The target is an AraC effector-binding domain-containing protein from Serinicoccus, possibly a single domain of it.

Target sequence: MTEHAPALVTVDPRHAAVVSGLGLPAEEVRSFFDSAFRTLHRQLESQHLTPAGPAFAWFLGPPGDTTDVQVGHEIDLSFVPTAPVDTLQLPGGQAAQLVHEGSYDDLGRSWQRLVDWVRSQGLDSGGGLLEEYLTEPGPDVDPDTVRTRLSWFVTRQE

Starting nanobody, numbered sequentially rather than by an antibody scheme: QVQLVESGGGLVQAGGSLRLSCAASGFDLVFSNPYWYRQAPGKEREWVAAIKYPLRGTEYADSVKGRFTISRDNAKNTVYLQMNSLKPEDTAVYYCYVDASEEYWGQGTQVTVSA

Backbone model:
């Protein structure tokens, strides 16, 4: 299970390149993710750039029967996107954060733990959800060693 | 306390449709991995479909691909199984199973498909 406790952190805004998937049916999410990163990586390589940070998924709210998500990487300001890639400034501010260690199938347990912690701290969660894939996913990676940083952007309750 | 309650089962003619529901209480479904299983009389329980959090998508047993669709509605804290083009071989008790902080099973709902 997780070895890390939730914490409130302050993060800076980050310049990112993303591909947006809006209203995705659940059965299309996996193929969207794969296609988006192939496209983004192709554009980065064509400009002799590398990602400035780990792959991420940015959710504008908890996923439902459809998913609104933007996937991408932090990038150098010199990157020039071509559709369907666009740029995005990931927000700065306060985030409740937890590093999940283990299979992606277990991410929901860590998210629930983070949600419960946010409520226990008297924080108001109106912001987005960020998943940062600190270990590059792949068929040869041991699922038990995978690390994913979960961030839920929050504000103080008044 | 956690509870899963299936509904929507019944008797239907071959070629017909049913929509099963699994209402969850005591935890947020949105962060869970819901599954549907089924068990025909005298058979072992078999997996039917899964919808996993969040970028893991949906998966289906070969026997139901193209006919069944799993979905979720977070506002109602409910998982669905839309069952189209039903066949007599789909007759079974259908169980909701949720892999969340712990593993939870519903009590099941009977689906009977007549020729």
């Amino acid at each position: 299970m997780t070895e890390h406790a939730p914490a409130l952190v302050t993060v800076d805004p980050r310049h990112a390149a993303v591909v947006s998937g809006l209203g995705l049916p659940a059965e299309e999410v996996r193929s969207f993710f794969d296609s988006a990163f192939r496209t983004l990586h192709r554009q980065l390589e064509s400009q002799h750039l590398t990602p400035a940070g780990p792959a991420f998924a940015w959710f504008l709210g908890p996923p439902g029967d459809t998913t609104d998500v933007q996937v991408g990487h932090e990038i150098d300001l010199s990157f020039v996107p071509t559709a369907p890639v666009d740029t995005l400034q990931l927000p700065g501010g306060q985030a409740a954060q937890l590093v999940h260690e283990g299979s992606y199938d277990d991410l929901g347990r860590s998210w629930q733990r983070l949600v419960d912690w946010v409520r226990s701290q008297g924080l108001d969660s109106g912001g987005g959800l960020l998943e940062e894939y600190l270990t590059e996913p792949g068929p040869d990676v041991d699922p038990d060693t995978v690390r994913t940083r979960l961030s839920w952007f929050v504000t103080r309750q008044e | 306390q956690v509870q899963l309650v299936e509904s929507g089962g019944g008797l239907v003619q071959a070629g017909g449709s049913l929509r099963l529901s699994c209402a969850a209480s005591g935890f947020d479904l949105v962060f869970s991995n819901p599954y549907w299983y089924r068990q025909a009389p005298g058979k072992e329980r078999e997996w039917v479909a899964a919808i996993k959090y969040p970028l893991r998508g949906t998966e289906y047993a070969d026997s139901v691909k193209g006919r069944f669709t799993i979905s979720r509605d977070n506002a109602k804290n409910t998982v669905y199984l839309q069952m189209n083009s039903l066949k007599p071989e789909d007759t079974a008790v259908y169980y909701c199973y949720v892999d969340a902080s712990e593993e939870y099973w519903g009590q099941g709902t009977q689906v009977t498909v007549s020729a």

All structures and binding effects described here come from computation, not from experiment.

## Mutant 1

F31->I + T58->Y + A100->Y ranks lower than the parent sequence, meaning the best design so far, and is not kept. In the parent, F31 of CDR1 lies against target G108, W111, V115 and L129, a largely nonpolar patch that isoleucine may fill less well. The mutant has no reliably modelled binding mode, so the three effects cannot be separated.

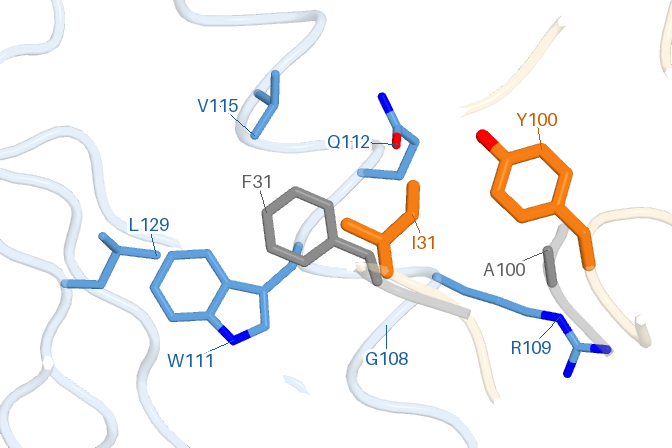
F31->I and A100->Y, laid onto the parent pose near target R109, W111 and V115, with old side chains gray, new ones orange and target residues blue. Throughout, dashed lines are the polar contacts of just the one model drawn; the text goes by what most predictions agree on, which may be fewer bonds.

## Mutant 2

K52->N + Y53->R + R56->F is expected to hurt and is dropped. In the parent's CDR2, K52 and R56 form salt bridges with target D105, while Y53 rests on target P63 and W111. Removing the charge pairs and putting a cation beside nonpolar residues could each be costly, but the mutant's placement is too uncertain to tell.

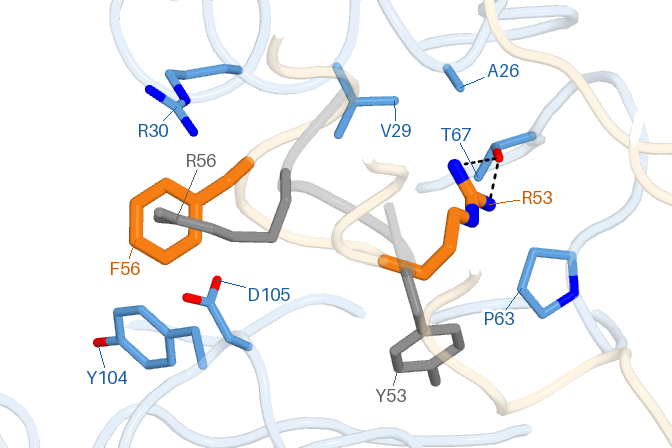
Y53->R and R56->F near target R30, P63 and D105.

## Mutant 3

P54->M + L55->N + E102->G comes out far ahead in the prediction and becomes the parent sequence. In CDR2, P54 lay against the charged target E131, whereas the longer, flexible M54 reaches the nonpolar F59, P63 and L129. Binder N55 gives up leucine's contacts with target V29, F33 and F59, instead touching A26 and hydrogen bonding to T67 and the G64 backbone.

G102 in CDR3 only grazes target R109. Elsewhere, binder D28 gains hydrogen bonds to target Q112, and binder Y53 leaves target P63. The gain plausibly reflects better matching of polar and nonpolar groups, though this mutant isolates no single mutation.

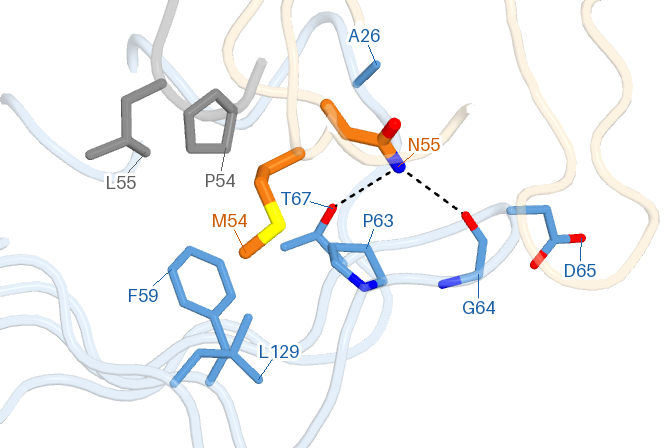
L55->N and P54->M near target F59, G64, T67 and L129, with the old binder laid onto the new pose.

## Mutant 4

S101->T ranks about level with the parent sequence, which is retained. In CDR3, S101 only brushes target R109 and threonine makes no lasting contact, suggesting that this position contributes little.

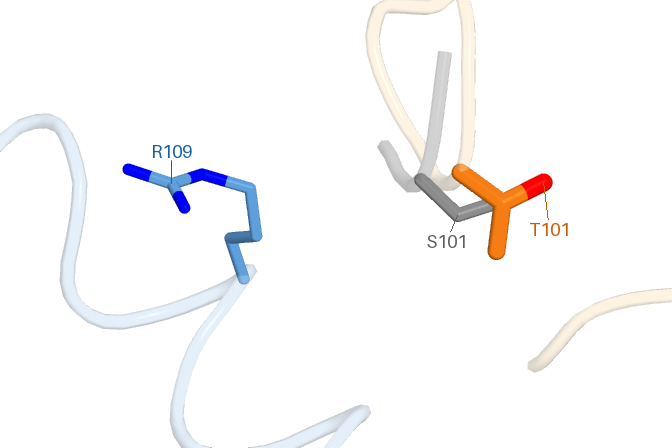
S101->T beside target R109.

## Mutant 5

S32->A + T58->L + A100->T is expected to enhance affinity, and all three mutations are carried forward. L58 in CDR2 extends threonine's contact with target A26 to E27, as suits a larger aliphatic side chain. Binder position 32 stays clear of the target, and T100 keeps its backbone hydrogen bond to target R109. Binder M54 also gains contact with target W111. Added packing may explain the benefit, but the credit cannot be divided.

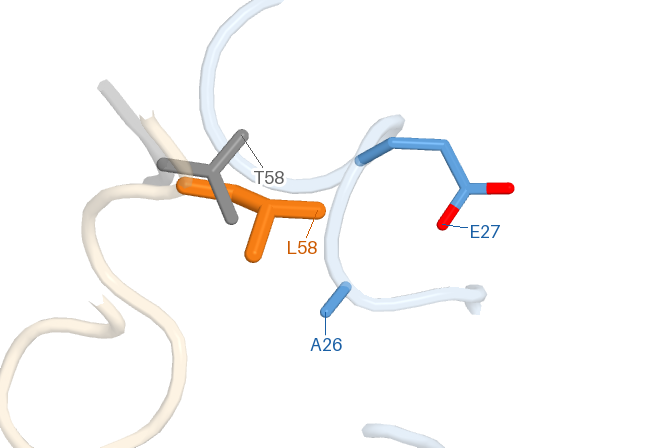
T58->L beside target A26 and E27.

## Mutant 6

D28->Y + Y53->H + N55->S ranks far lower and is discarded. In the parent, D28 of CDR1 forms a salt bridge with target R119, and Y53 lies along target L107, G108 and W111 while hydrogen bonding to E131. Tyrosine removes the charge at binder position 28, and histidine and serine have less reach than the residues they replace. No dependable complex emerges to show which matters most.

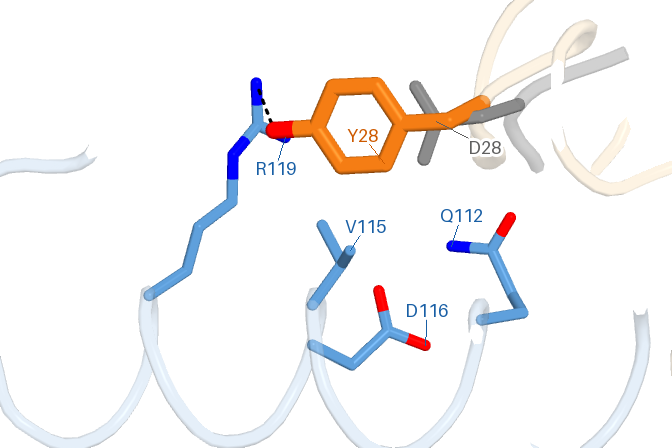
D28->Y near target Q112, D116 and R119.

## Mutant 7

The reversion N55->L is expected to reduce affinity sharply, so N55 stays. Leucine touches target F33 but cannot reproduce the amide's hydrogen bonds to target T67 and the G64 backbone. The neighbouring binder M54 also loses target W111 and L129. This single mutation suggests that asparagine both satisfies the polar target loop and helps seat CDR2.

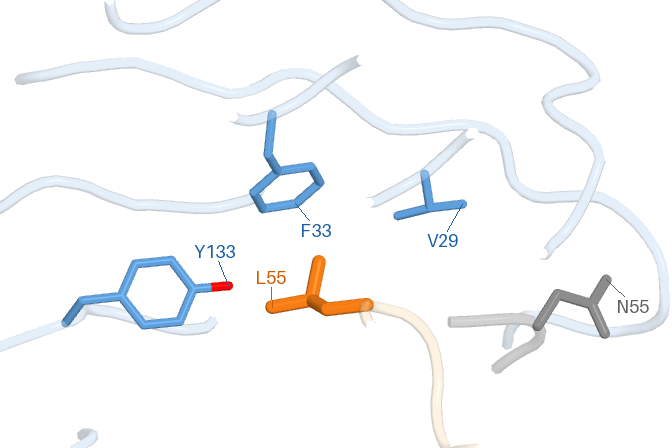
N55->L near target V29, F33 and Y133, with the old binder laid onto the new pose.

## Mutant 8

With V30->I + F31->N + G57->P, the design falls far behind in the prediction, and the parent sequence stands. Binder F31 had nestled among target W111, V115, L129 and W152, a poor setting for a small polar amide. Isoleucine adds bulk beside target P62 and P63, and proline restricts the CDR2 backbone. These remain possible causes only, as the mutant cannot be placed with confidence.

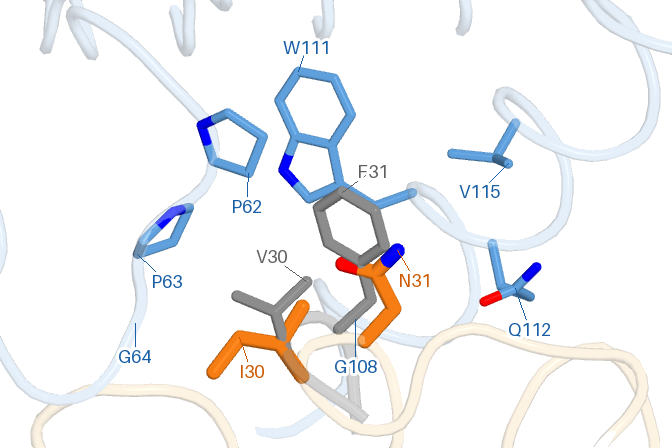
F31->N and V30->I near target P62, P63, W111 and V115.

## Mutant 9

I51->L is expected to help and is adopted. Either residue, at the start of CDR2, makes only glancing contact with target A26. Binder framework residue R72 gains a hydrogen bond to the target G64 backbone, while binder E59 loses its salt bridge with target R30. This exchange does not clearly explain the gain.

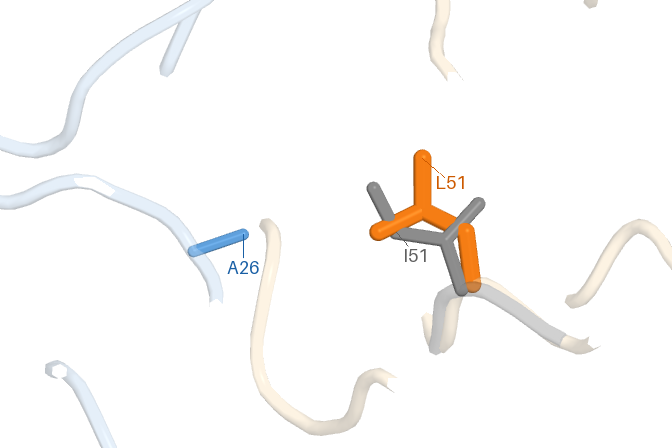
I51->L beside target A26.

## Mutant 10

G57->R ranks far below the parent sequence and is rejected. The CDR2 glycine sits at the fringe of target R30, and the mutant yields no trustworthy pose. Arginine may crowd or repel R30, or the loop may need a backbone conformation that glycine adopts most easily.

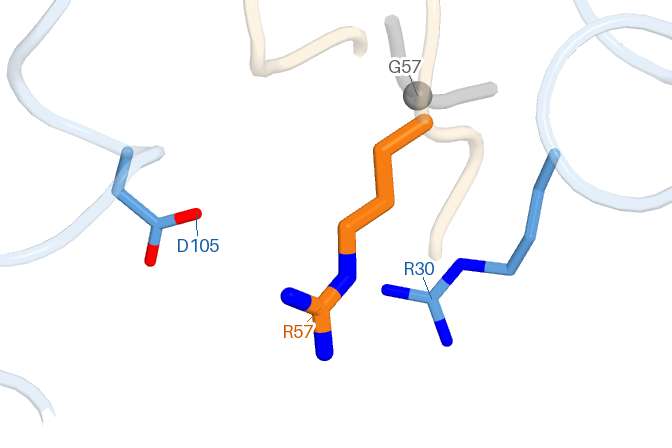
G57->R near target R30 and D105.

## Mutant 11

F27->M + D28->Y + F31->M is expected to hurt greatly and is not retained. Within CDR1, F27 hardly meets target Q112, but D28 supplies the charge opposite target R119, and F31 the ring against target W111 and W152. Methionine keeps the hydrophobicity without the flat aromatic face. With no clear binding mode, the loss cannot be assigned to one mutation.

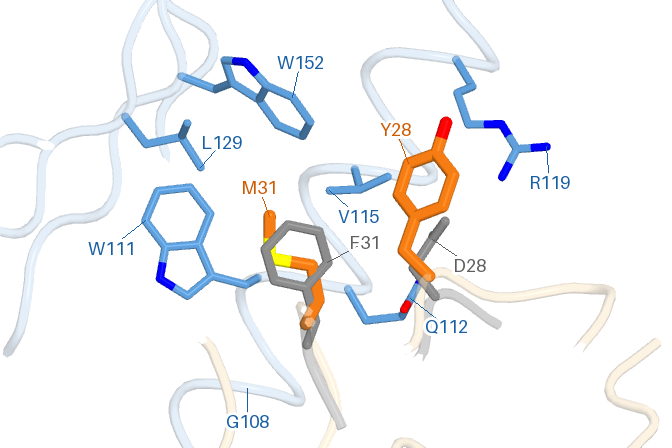
F31->M and D28->Y near target W111, R119 and W152.

## Mutant 12

D28->E + N33->H + Y53->S comes out far behind in the prediction and is set aside. Binder E28 preserves the salt bridge with target R119 but loses the hydrogen bonds to Q112, perhaps because it is longer than aspartate. Binder H33 keeps asparagine's hydrogen bond to the target D105 backbone. Binder S53 scarcely reaches target G108 and W111, and loses L107 and E131. Retaining the charge pair is therefore not enough to rescue this combination.

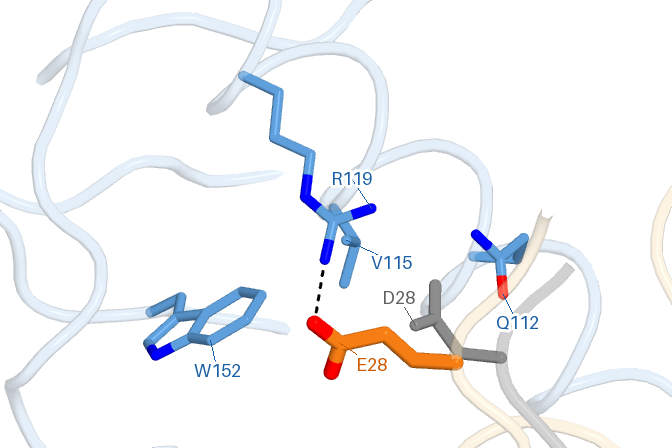
D28->E near target Q112 and R119.

## Mutant 13

D28->H + N55->L + R56->V ranks much lower, leaving the parent sequence unchanged. Binder R56 had rested on target F33, formed a salt bridge with E131 and hydrogen bonded to Y133. Valine lacks both the reach and the charge for that role, and histidine at binder position 28 cannot supply an anion. The pose is unresolved, and N55->L was already very costly alone, so the other mutations' shares are unknown.

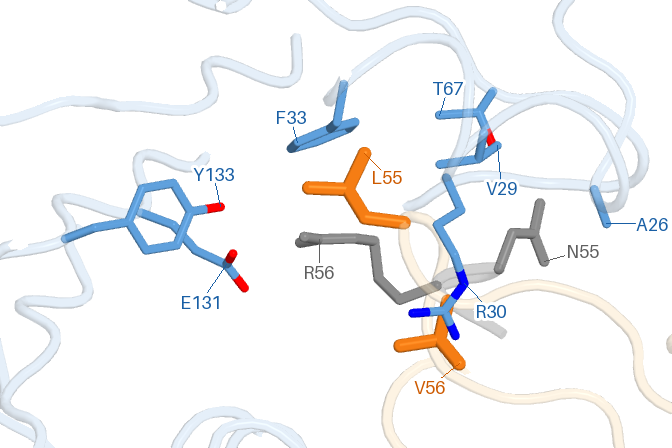
N55->L and R56->V near target F33, T67, E131 and Y133, with the mutant laid onto the parent pose.

## Mutant 14

A large reduction in affinity is expected for M54->V, so methionine is kept. Valine still touches target F59 and P63 but no longer reaches W111 or L129, and binder D28 loses its hold on target Q112. Hydrophobicity alone seems insufficient here: the side chain apparently needs the length to span the nonpolar patch.

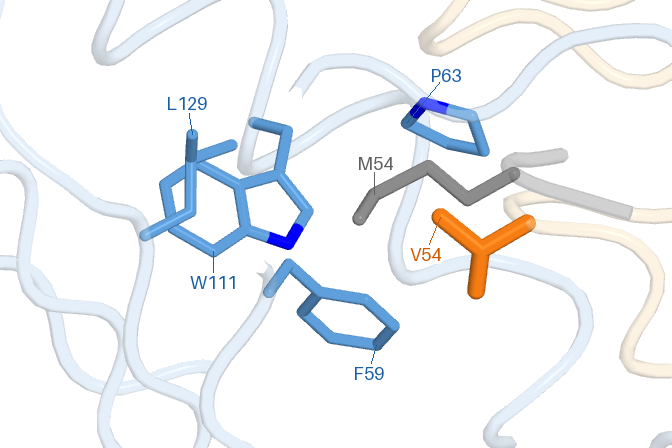
M54->V among target F59, P63, W111 and L129.

## Mutant 15

P34->S ranks higher and enters the parent sequence. Neither residue, at the end of CDR1, makes lasting contact with the target, and binder R72 loses its hydrogen bond to the target G64 backbone. Contacts do not account for the gain, although replacing proline might relax the nanobody's backbone.

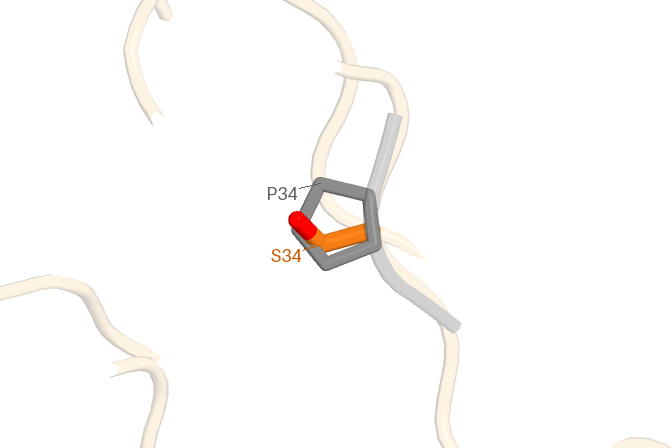
P34->S, with no target residue close enough to be drawn.

## Mutant 16

Y53->K + N55->Y + E59->S is expected to hurt substantially and is not taken forward. Lysine replaces the binder ring lying on target L107 and W111, while tyrosine puts a bulky ring where binder N55 bonded to target G64 and T67. Binder E59 was only marginally in contact with target R30. The first two mutations seem likelier causes, but no firm pose is available to check.

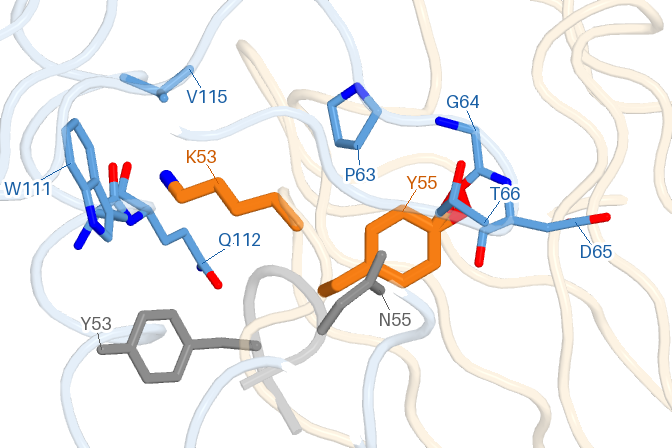
N55->Y and Y53->K near target G64, T66 and W111.

## Mutant 17

V30->F comes out behind in the prediction, and valine remains. The CDR1 side chain shifts its contact from target P62 to P63. Meanwhile, binder F31 loses target W152, binder M54 loses target P63, and binder N55 loses its bond to the target G64 backbone. The larger ring appears to displace useful contacts nearby.

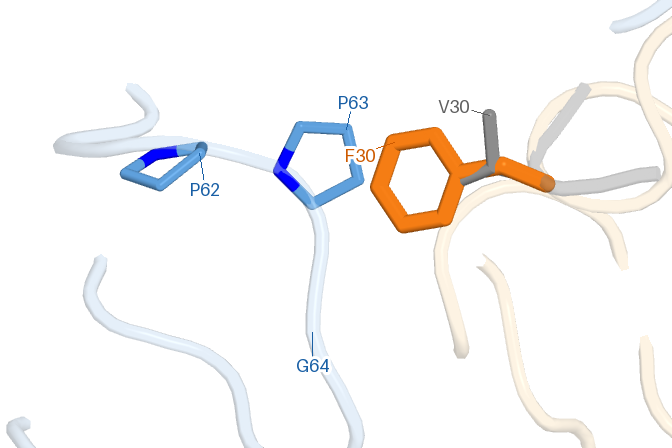
V30->F beside target P62, P63 and G64.

## Mutant 18

L51->F ranks lower than the parent sequence and is not adopted. Phenylalanine sits more fully against target A26 than leucine does, and binder R72 regains its bond to the target G64 backbone. However, binder R56 loses its hydrogen bond to target Y133 while gaining a backbone bond to target R30. The added bulk may shift CDR2 unfavorably, though these mixed changes give no clear explanation.

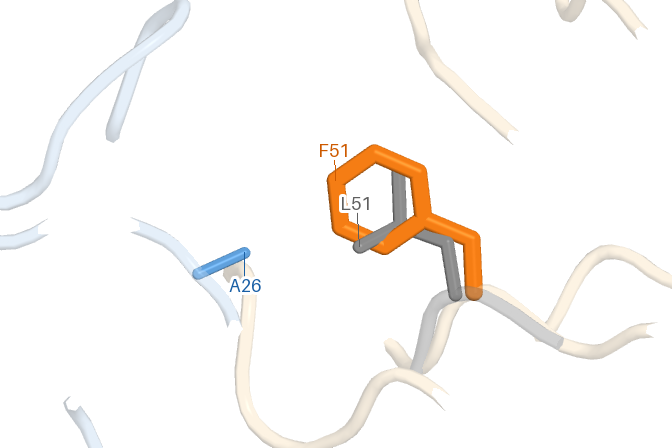
L51->F beside target A26.

## Final design

The best design is mutant 15, which ranks far higher than the start and has a confidently predicted interface. It carries S32->A + P34->S + I51->L + P54->M + L55->N + T58->L + A100->T + E102->G.

Final sequence: QVQLVESGGGLVQAGGSLRLSCAASGFDLVFANSYWYRQAPGKEREWVAALKYMNRGLEYADSVKGRFTISRDNAKNTVYLQMNSLKPEDTAVYYCYVDTSGEYWGQGTQVTVSA

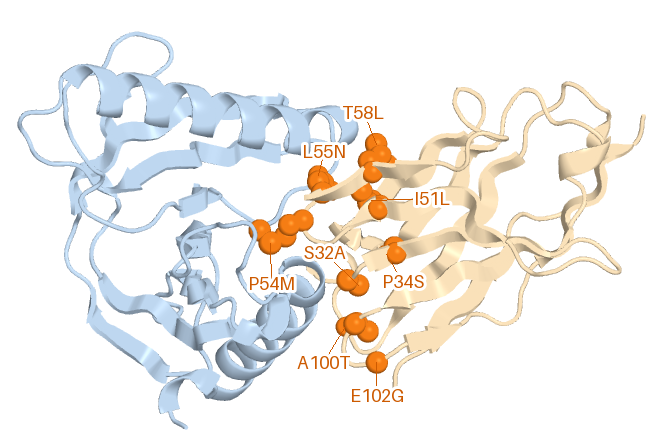
The whole final complex, with the target pale blue, the binder pale orange and side chains that differ from the start as orange spheres.

## What the predictions favor

The predictions favor a nonpolar core built from CDR1 and CDR2. Binder position 54 suits a long, flexible hydrophobe spanning target F59, P63, W111 and L129. Aromatic residues flank it, with F31 against target W111, V115, L129 and W152, and Y53 along target L107, G108 and W111, its hydroxyl able to bond to E131.

Around this core, binder position 55 favors asparagine, which bonds to target T67 and the G64 backbone. Binder D28 engages target Q112 and R119, and binder R56 engages target F33, E131 and Y133. Support for positions 28, 31, 53 and 56 is less direct than for 54 and 55, because they were changed only in combinations. Binder K52 and N33 also hold target D105, D99 and the T100 backbone hold target R109, and framework residues R72 and N74 bond to the target P63 backbone.

At the binder's edges, the predictions favor valine at 30, leucine at 51, glycine at 57 and serine at 34. They disfavor phenylalanine at 30 or 51, arginine at 57, a short side chain such as valine at 54, and leucine in place of the hydrogen-bonding amide at 55.